# Fitting a minibinder to an HPt domain

The surface covered by the binder was largely helical. One part lay near the target's amino terminus, where hydrophobic side chains sat among charged ones. The other ran from a histidine, past a glycine and a serine, to a short turn. The target was an HPt domain-containing protein from Gammaproteobacteria, possibly just one domain of it, and the binder was 80 residues long.

Target sequence: MMESSEQRIAALFKSYRDDLPVRIHDLESKWEELKRGWNLPCAAEFDIACHNIAGSAPTFDLPEIGEAARVVERDIKALINGEADFNSAKVNEIDVKMHALRNSLKSSLG

Starting binder: MDEEEFMDEIDEALASSSNSGEPFGPMRKVVKVIMKRLRNGDDEDDIYDALYDYFSGFLSDETADELATLAIEKAQELLQ

This is the structural model for those sequences.
Amino acid sequence: MMESSEQRIAALFKSYRDDLPVRIHDLESKWEELKRGWNLPCAAEFDIACHNIAGSAPTFDLPEIGEAARVVERDIKALINGEADFNSAKVNEIDVKMHALRNSLKSSLG
Amino acid sequence: MDEEEFMDEIDEALASSSNSGEPFGPMRKVVKVIMKRLRNGDDEDDIYDALYDYFSGFLSDETADELATLAIEKAQELLQ
């Protein structure tokens, strides 16, 4: 019997949820790289990764993860656009938001 | 069909999903929007193009294609 559309949608939801820990781990790794040395190519990759999680997570019924990613995205865009300075205070602010993102993953998928 | 209006409806359906309690709640709402457009006689290919454009903004092209395709298939199934 062919899979129904609902069964295939459920498989996409499962695949997204299974991949999300790896995506967030990769995002955390990019953030650690930026903390070692700010550079626009890495910041742009980080921004895109944040954007994709922020947009996709609500689609897959994970709005809290989406919001946590959006909060990080806003900060990185402000740095890229020169609207904020990359300094120890900003790093600490983004660290807190990255931990919130990690915690939202545990609470949403746990 | 007015693509911008359709994409706004999809965006609104997904924004309201957090209080659903139903499995796959966001997609069930998206499917209902598609059903409305199909009942109005909107062209399936136009609906696909708008959904693909919407999802490809934050999903891979492959996932955007699959999700758009499946949502339309589910809508058509429910209209039978």

The structures were computed, and every change in binding described here was a prediction, never a measurement. Each round made substitutions in the working design, the best so far, and was compared with it.

## The binder's central loop and first helix

Round 1 put glutamate in place of the binder's Leu59, and predicted affinity fell. This loop leucine had rested against target Ser56 and Phe60. Glutamate kept those contacts and added a salt bridge to target Arg23, but that probably did not repay the cost of holding a charge beside an aromatic ring.

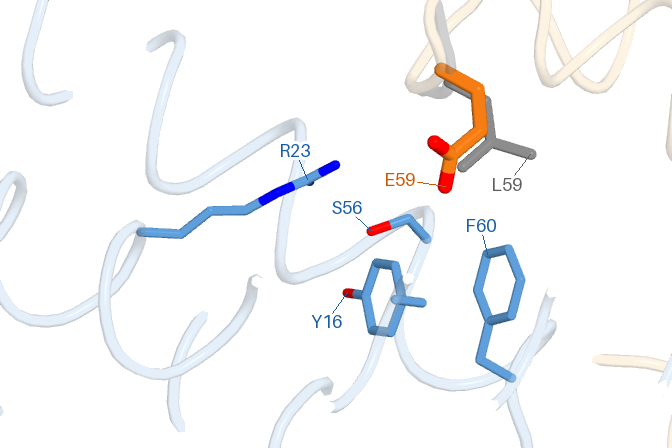
Glutamate in place of binder Leu59, near target Arg23, Ser56 and Phe60, with the old side chain gray, the new one orange and target residues blue. Throughout, dashed lines are the polar contacts of just the one model drawn; some don't hold up in repeat predictions, and the text doesn't count them.

With alanine in place of the binder's Phe58, round 2 was far inferior by the score. The ring had covered target Asn52, Gly55 and Ser56, and without it no reliable binding arrangement emerged. A glycine leaves a helix surface open, and a methyl group was presumably too small to fill that space.

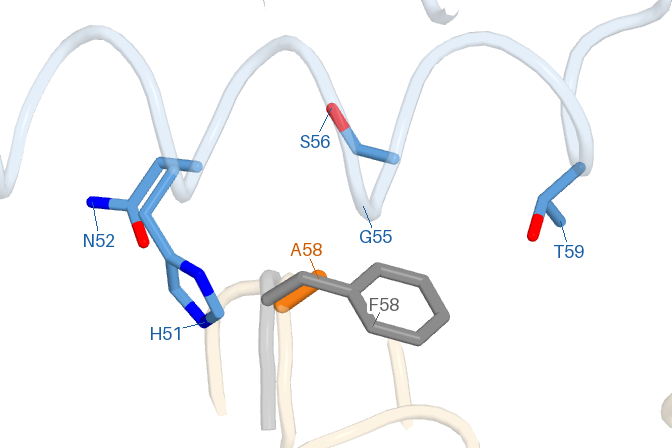
Alanine in place of binder Phe58, with target Asn52, Gly55 and Ser56.

Round 3 tried lysine in place of Leu14, in the binder's first helix, and predicted affinity rose. Leucine had touched only target Thr59. Lysine lay along both Pro58 and Thr59 of the target and hydrogen bonded to Thr59 and the Gly55 backbone, apparently using both its hydrocarbon stem and its amino tip. Lys14 entered the working design.

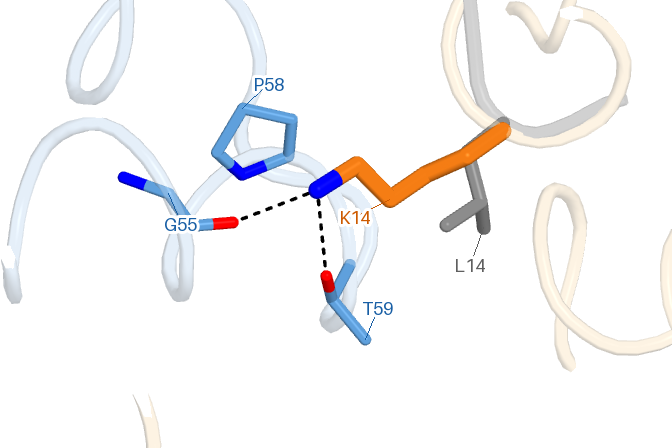
Lysine in place of binder Leu14, with target Gly55, Pro58 and Thr59.

Tryptophan in place of binder Phe58, in round 4, brought a large fall in predicted affinity. In the working design, phenylalanine now contacted target Gly55 and Ser56. The larger ring also reached target Asn52, but binder Gly57 lost its backbone hydrogen bond to target His51, and binder Lys14 left target Pro58. The bulk seemed to displace its neighbors.

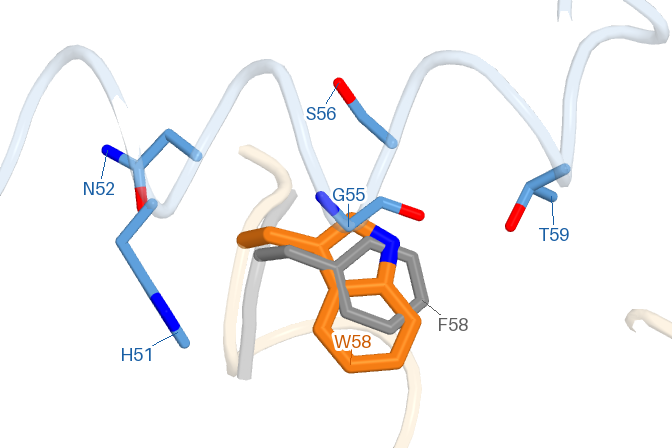
Tryptophan in place of binder Phe58, with target His51, Asn52, Gly55 and Ser56.

Round 5 combined methionine in place of binder Lys14 with valine in place of binder Phe58, and was inferior by the score. Methionine retained only the packing against target Thr59. Valine still met target Gly55 and Ser56, but the hydrogen bond to target His51 disappeared. Either substitution could have been responsible.

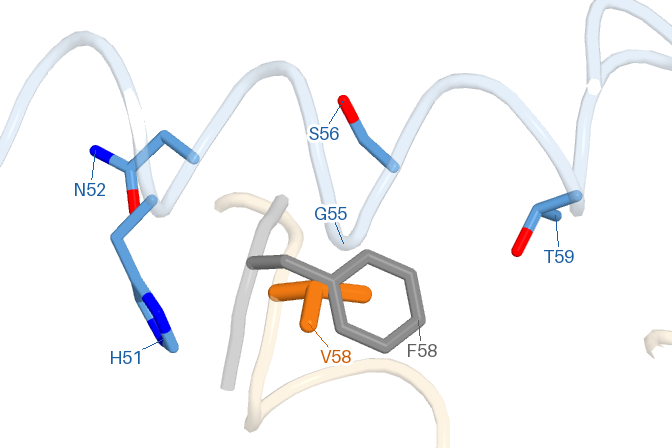
Valine in place of binder Phe58, with target His51, Gly55 and Ser56.

Predicted affinity fell sharply in round 6, with glutamate in place of binder Lys14. The complex could no longer be modelled with confidence. A carboxylate cannot donate a hydrogen bond to a backbone carbonyl as lysine can, and nearby acidic target residues may have repelled it.

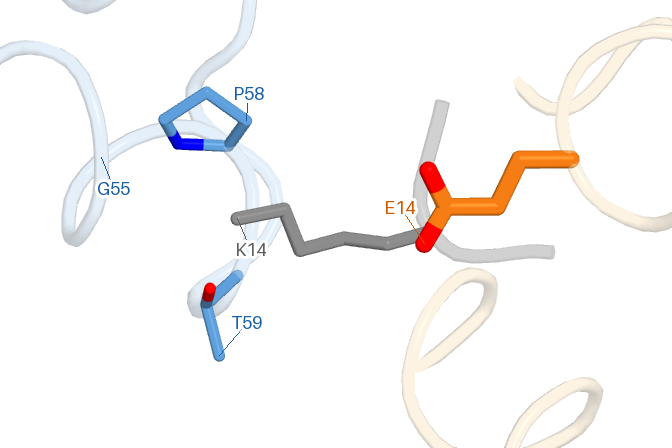
Glutamate in place of binder Lys14, laid onto the earlier design's pose, with target Gly55, Pro58 and Thr59.

Round 7 placed glutamine in place of binder Lys14 and came out far inferior by the score. Glutamine still touched and hydrogen bonded to target Thr59, but gave up the contacts with target Gly55 and Pro58. A hydrogen bond to the threonine was evidently not enough.

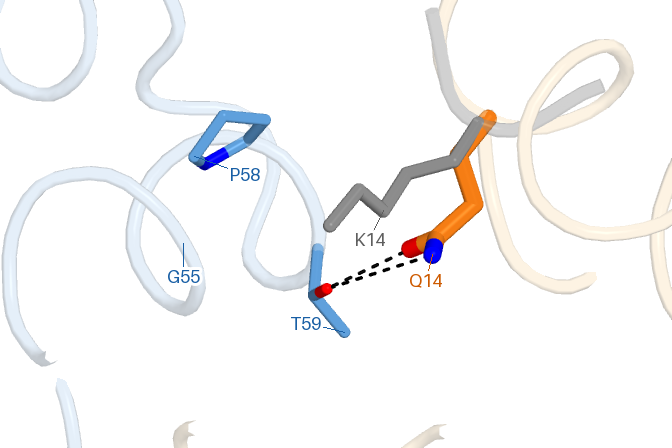
Glutamine in place of binder Lys14, with target Gly55, Pro58 and Thr59.

## Along the target's first helix

In round 8 the binder received glutamine in place of Leu59, tyrosine in place of Leu67 and phenylalanine in place of Leu70. Predicted affinity fell steeply. On the target, these leucines had respectively met Ser56 and Phe60, grazed Leu12 and Thr59, and covered Ser5, Arg8 and Ile9. The variant found no dependable fit, and added polarity could not be separated from added bulk as the cause.

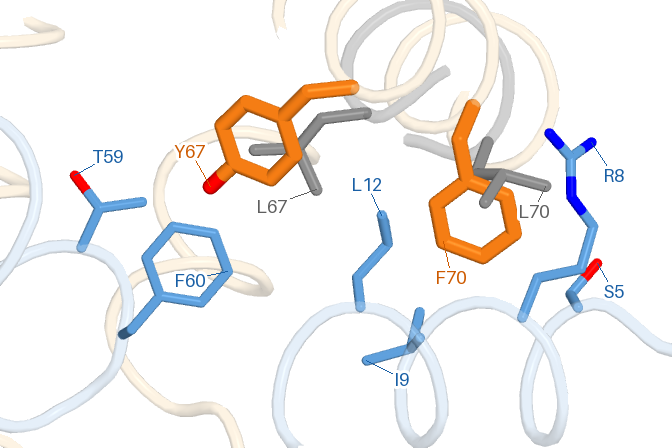
Phenylalanine in place of binder Leu70 and tyrosine in place of binder Leu67, with target Ser5, Arg8, Ile9 and Leu12.

Isoleucine in place of Phe24, in a binder loop, left predicted affinity essentially unchanged in round 9. The ring had spanned target Glu6, Ile9, Ala10 and Phe13, while isoleucine reached only Glu6 and Ile9. The patch appeared to tolerate a smaller hydrophobic group, but the working design kept phenylalanine.

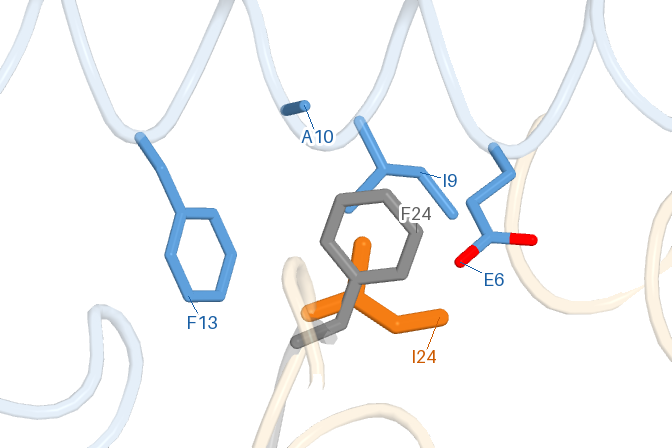
Isoleucine in place of binder Phe24, with target Glu6, Ile9, Ala10 and Phe13.

Round 10, with alanine in place of Lys74 in the binder's fourth helix, was superior by the score. A salt bridge to target Glu6 vanished, and alanine only brushed target Ser5 and Ile9. Meanwhile, binder Leu70 traded target Ser5 for Leu12. Exposed salt bridges often contribute little, so the more hydrophobic packing may have mattered more. Ala74 was carried forward.

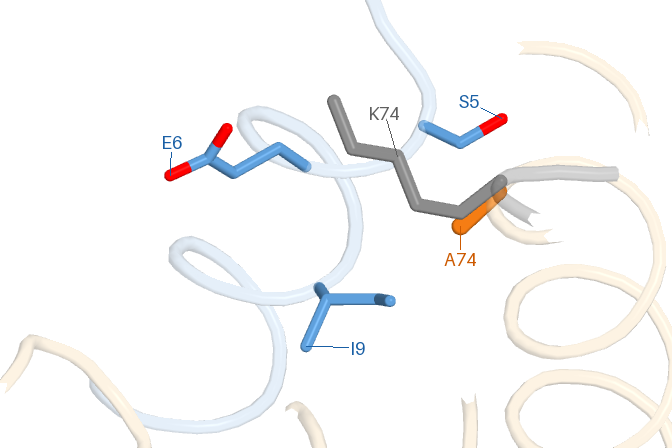
Alanine in place of binder Lys74, with target Ser5, Glu6 and Ile9.

## Around the target's turn

Round 11 paired isoleucine in place of binder Phe24 with tryptophan in place of binder Phe58, and predicted affinity fell. Isoleucine extended its position's contacts from target Phe13 to Glu6, Ile9 and Ala10, while tryptophan added target Asn52 and Thr59. Yet binder Gly57 again lost its bond to target His51. More contacts did not guarantee a better result.

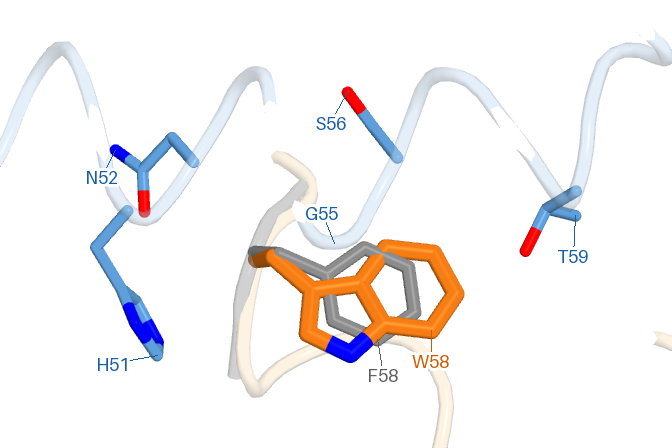
Tryptophan in place of binder Phe58, with target His51, Asn52, Gly55, Ser56 and Thr59.

Round 12 introduced isoleucine in place of binder Lys14 and alanine in place of binder Pro26. Predicted affinity rose substantially. Isoleucine dropped lysine's hydrogen bonds but stayed against target Pro58 and Thr59. Alanine, at the start of the binder's second helix, kept proline's contact with target Thr59, and the backbones of binder Phe24, Gly25 and Ala26 now all hydrogen bonded to target Asp61.

Proline lacks an amide hydrogen, so removing it plausibly let the aspartate cap the helix, although neither substitution was tested alone. Both joined the working design.

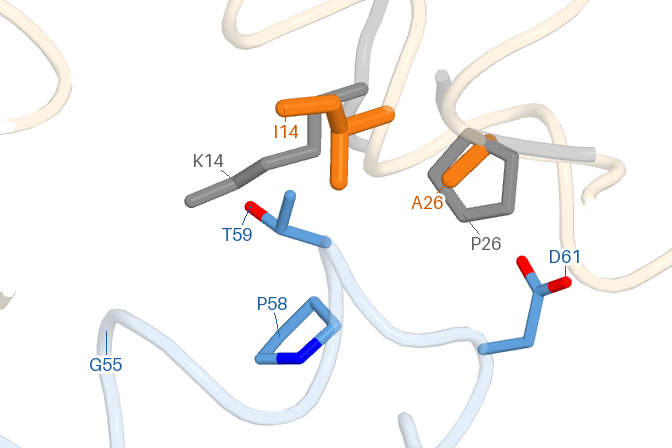
Isoleucine in place of binder Lys14 and alanine in place of binder Pro26, with target Pro58, Thr59 and Asp61.

In round 13 the binder took aspartate in place of Glu22, lysine in place of Arg28 and tyrosine in place of Phe58, and was inferior by the score. Aspartate, like glutamate, only skimmed target Asp61, and lysine lost arginine's faint contact with target Glu6. Tyrosine kept target Gly55 and Ser56 but exchanged Asn52 for His51. These small shifts singled out no cause.

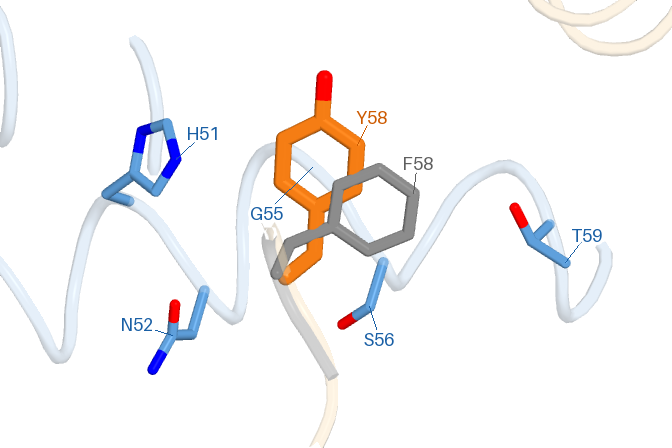
Tyrosine in place of binder Phe58, with target His51, Asn52, Gly55 and Ser56.

Round 14 returned to tryptophan in place of binder Phe58, on its own, and predicted affinity fell. The indole kept phenylalanine's partners, touched target His51 and hydrogen bonded to it. However, the backbone bond from binder Gly57 to that histidine broke, as it had with every tryptophan here, suggesting that the ring disturbed the loop's seating.

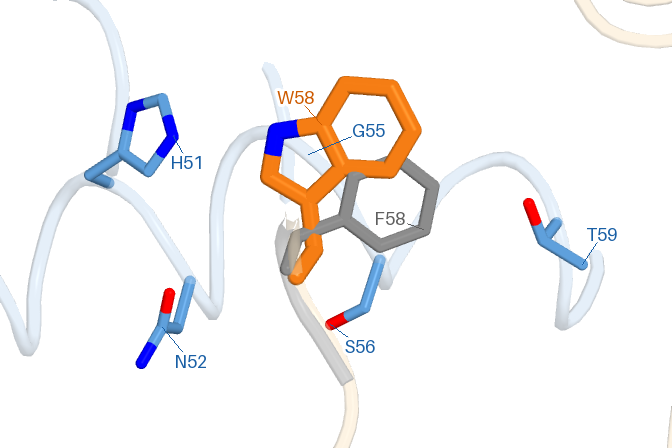
Tryptophan in place of binder Phe58, with target His51, Asn52, Gly55 and Ser56.

## The rim and the hydrophobic center

Valine in place of binder Phe24, together with serine in place of binder Glu77, made round 15 inferior by the score. Valine preserved the contacts with target Ala10, Phe13 and Asp61 and added Ile9. Serine lost the hydrogen bond that glutamate had made from the fourth helix to target Ser5, perhaps for lack of reach, though valine may have shared the blame.

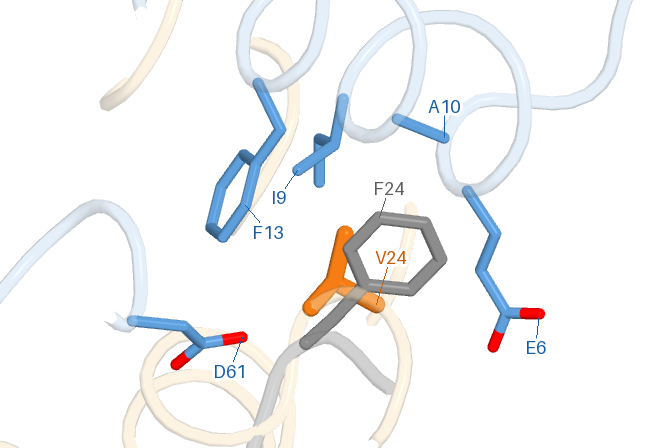
Valine in place of binder Phe24, with target Ile9, Ala10, Phe13 and Asp61.

Round 16 gave the binder arginine in place of Ser18, isoleucine in place of Phe24 and tryptophan in place of Phe55. Predicted affinity rose. The loop serine had hardly reached target Pro63, whereas arginine lay against it and formed salt bridges with target Glu64 and Glu67. Isoleucine added target Glu6 and Ile9 to Ala10 and Phe13, but lost the backbone bond to Asp61. In the third helix, tryptophan turned a glancing contact with target Thr59 into packing and a hydrogen bond, while binder Ile14 left that threonine.

Isoleucine alone had made little difference in an earlier design, which hinted that the other substitutions contributed, without isolating either. All three were kept.

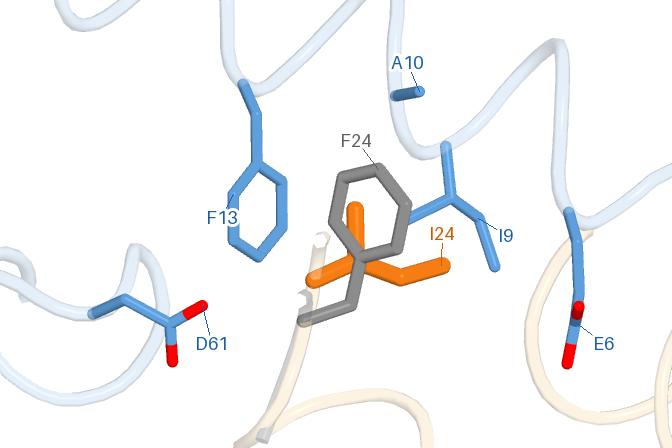
Isoleucine in place of binder Phe24, with target Glu6, Ile9, Ala10, Phe13 and Asp61.

Predicted affinity fell in round 17, with phenylalanine in place of Leu67 in the binder's fourth helix. Leucine had nestled against target Leu12 and Phe60, and the ring additionally reached target Phe13 and Thr59. The contacts did not explain the decline, though crowding was possible.

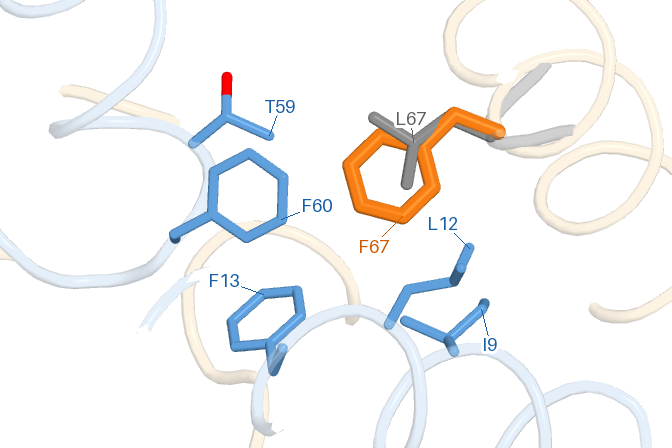
Phenylalanine in place of binder Leu67, with target Leu12, Phe13, Thr59 and Phe60.

Round 18 used phenylalanine in place of binder Leu70 and isoleucine in place of binder Glu73, and proved far inferior by the score. Phenylalanine kept target Arg8 and Ile9 but lost Ser5. Isoleucine touched that serine, but glutamate's salt bridge to target Arg8 was gone. Across the interface, binder Arg18 lost target Pro63, Glu64 and Glu67, suggesting that the whole binder had shifted.

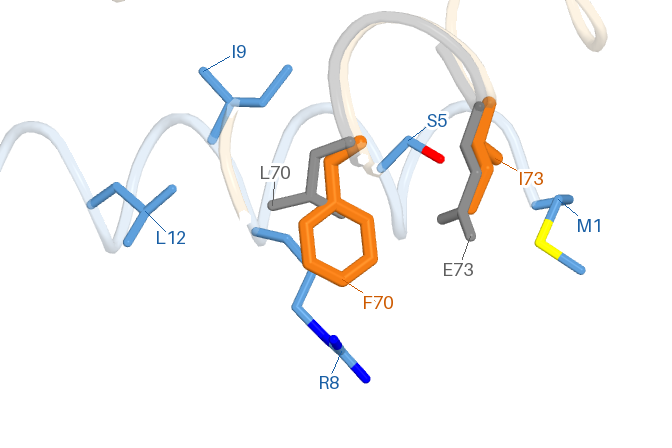
Phenylalanine in place of binder Leu70 and isoleucine in place of binder Glu73, with target Ser5, Arg8 and Ile9.

With tyrosine in place of binder Leu59, round 19 showed a large fall in predicted affinity. Tyrosine kept target Ser56 and Phe60 and hydrogen bonded to the serine's backbone. Elsewhere, binder Gly57 lost target His51, binder Arg18 lost target Glu64, and binder Met27 lost target Thr59. The site seemed to accommodate a large polar ring poorly.

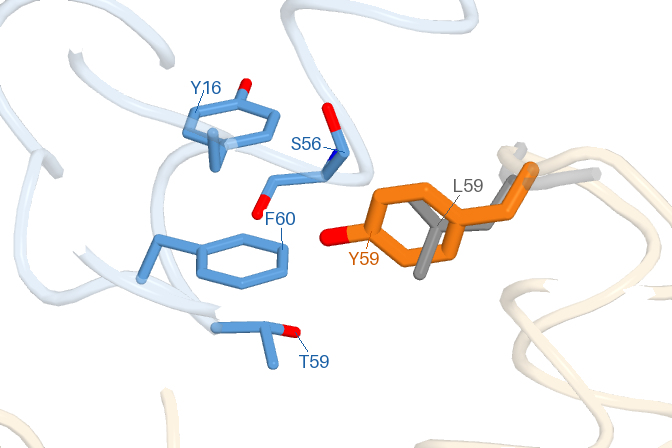
Tyrosine in place of binder Leu59, with target Tyr16, Ser56, Thr59 and Phe60.

## What this target wanted

The best design came from round 16. It carried Ile14, Arg18, Ile24, Ala26, Trp55 and Ala74, had a confidently modelled interface, and was far superior to the start by the score.

Final binder: MDEEEFMDEIDEAIASSRNSGEPIGAMRKVVKVIMKRLRNGDDEDDIYDALYDYWSGFLSDETADELATLAIEAAQELLQ

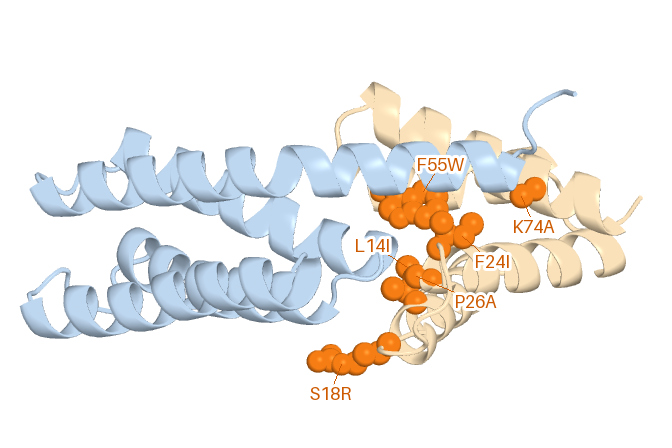
The whole final complex, with the target pale blue, the binder pale orange and side chains that differ from the start as orange spheres.

The predictions favored a closely fitted hydrophobic center. Binder Phe58 lay over target Asn52, Gly55 and Ser56, beside the backbone bond from binder Gly57 to target His51. Leucines at binder positions 59, 67 and 70 covered target Phe60, Leu12 and Ile9. Binder position 24 accepted phenylalanine or isoleucine near target Phe13, and position 14 did best with lysine or isoleucine reaching target Pro58.

Around that center, the favored design offered free backbone amides at binder positions 25 and 26 to target Asp61, Arg18 to the target's Glu64 and Glu67, and Trp55 to target Thr59. These features arrived in combinations, so their separate worth remained uncertain. Binder Glu73 and Glu77 met target Arg8 and Ser5, while alanine was preferred to lysine at binder position 74.

The predictions argued against shrinking or enlarging binder Phe58, putting charged or bulky polar groups at position 59, placing glutamate or glutamine at position 14, and introducing aromatic rings at position 67 or, less certainly, 70. An extra contact was generally a poor trade when it disturbed the fit already there.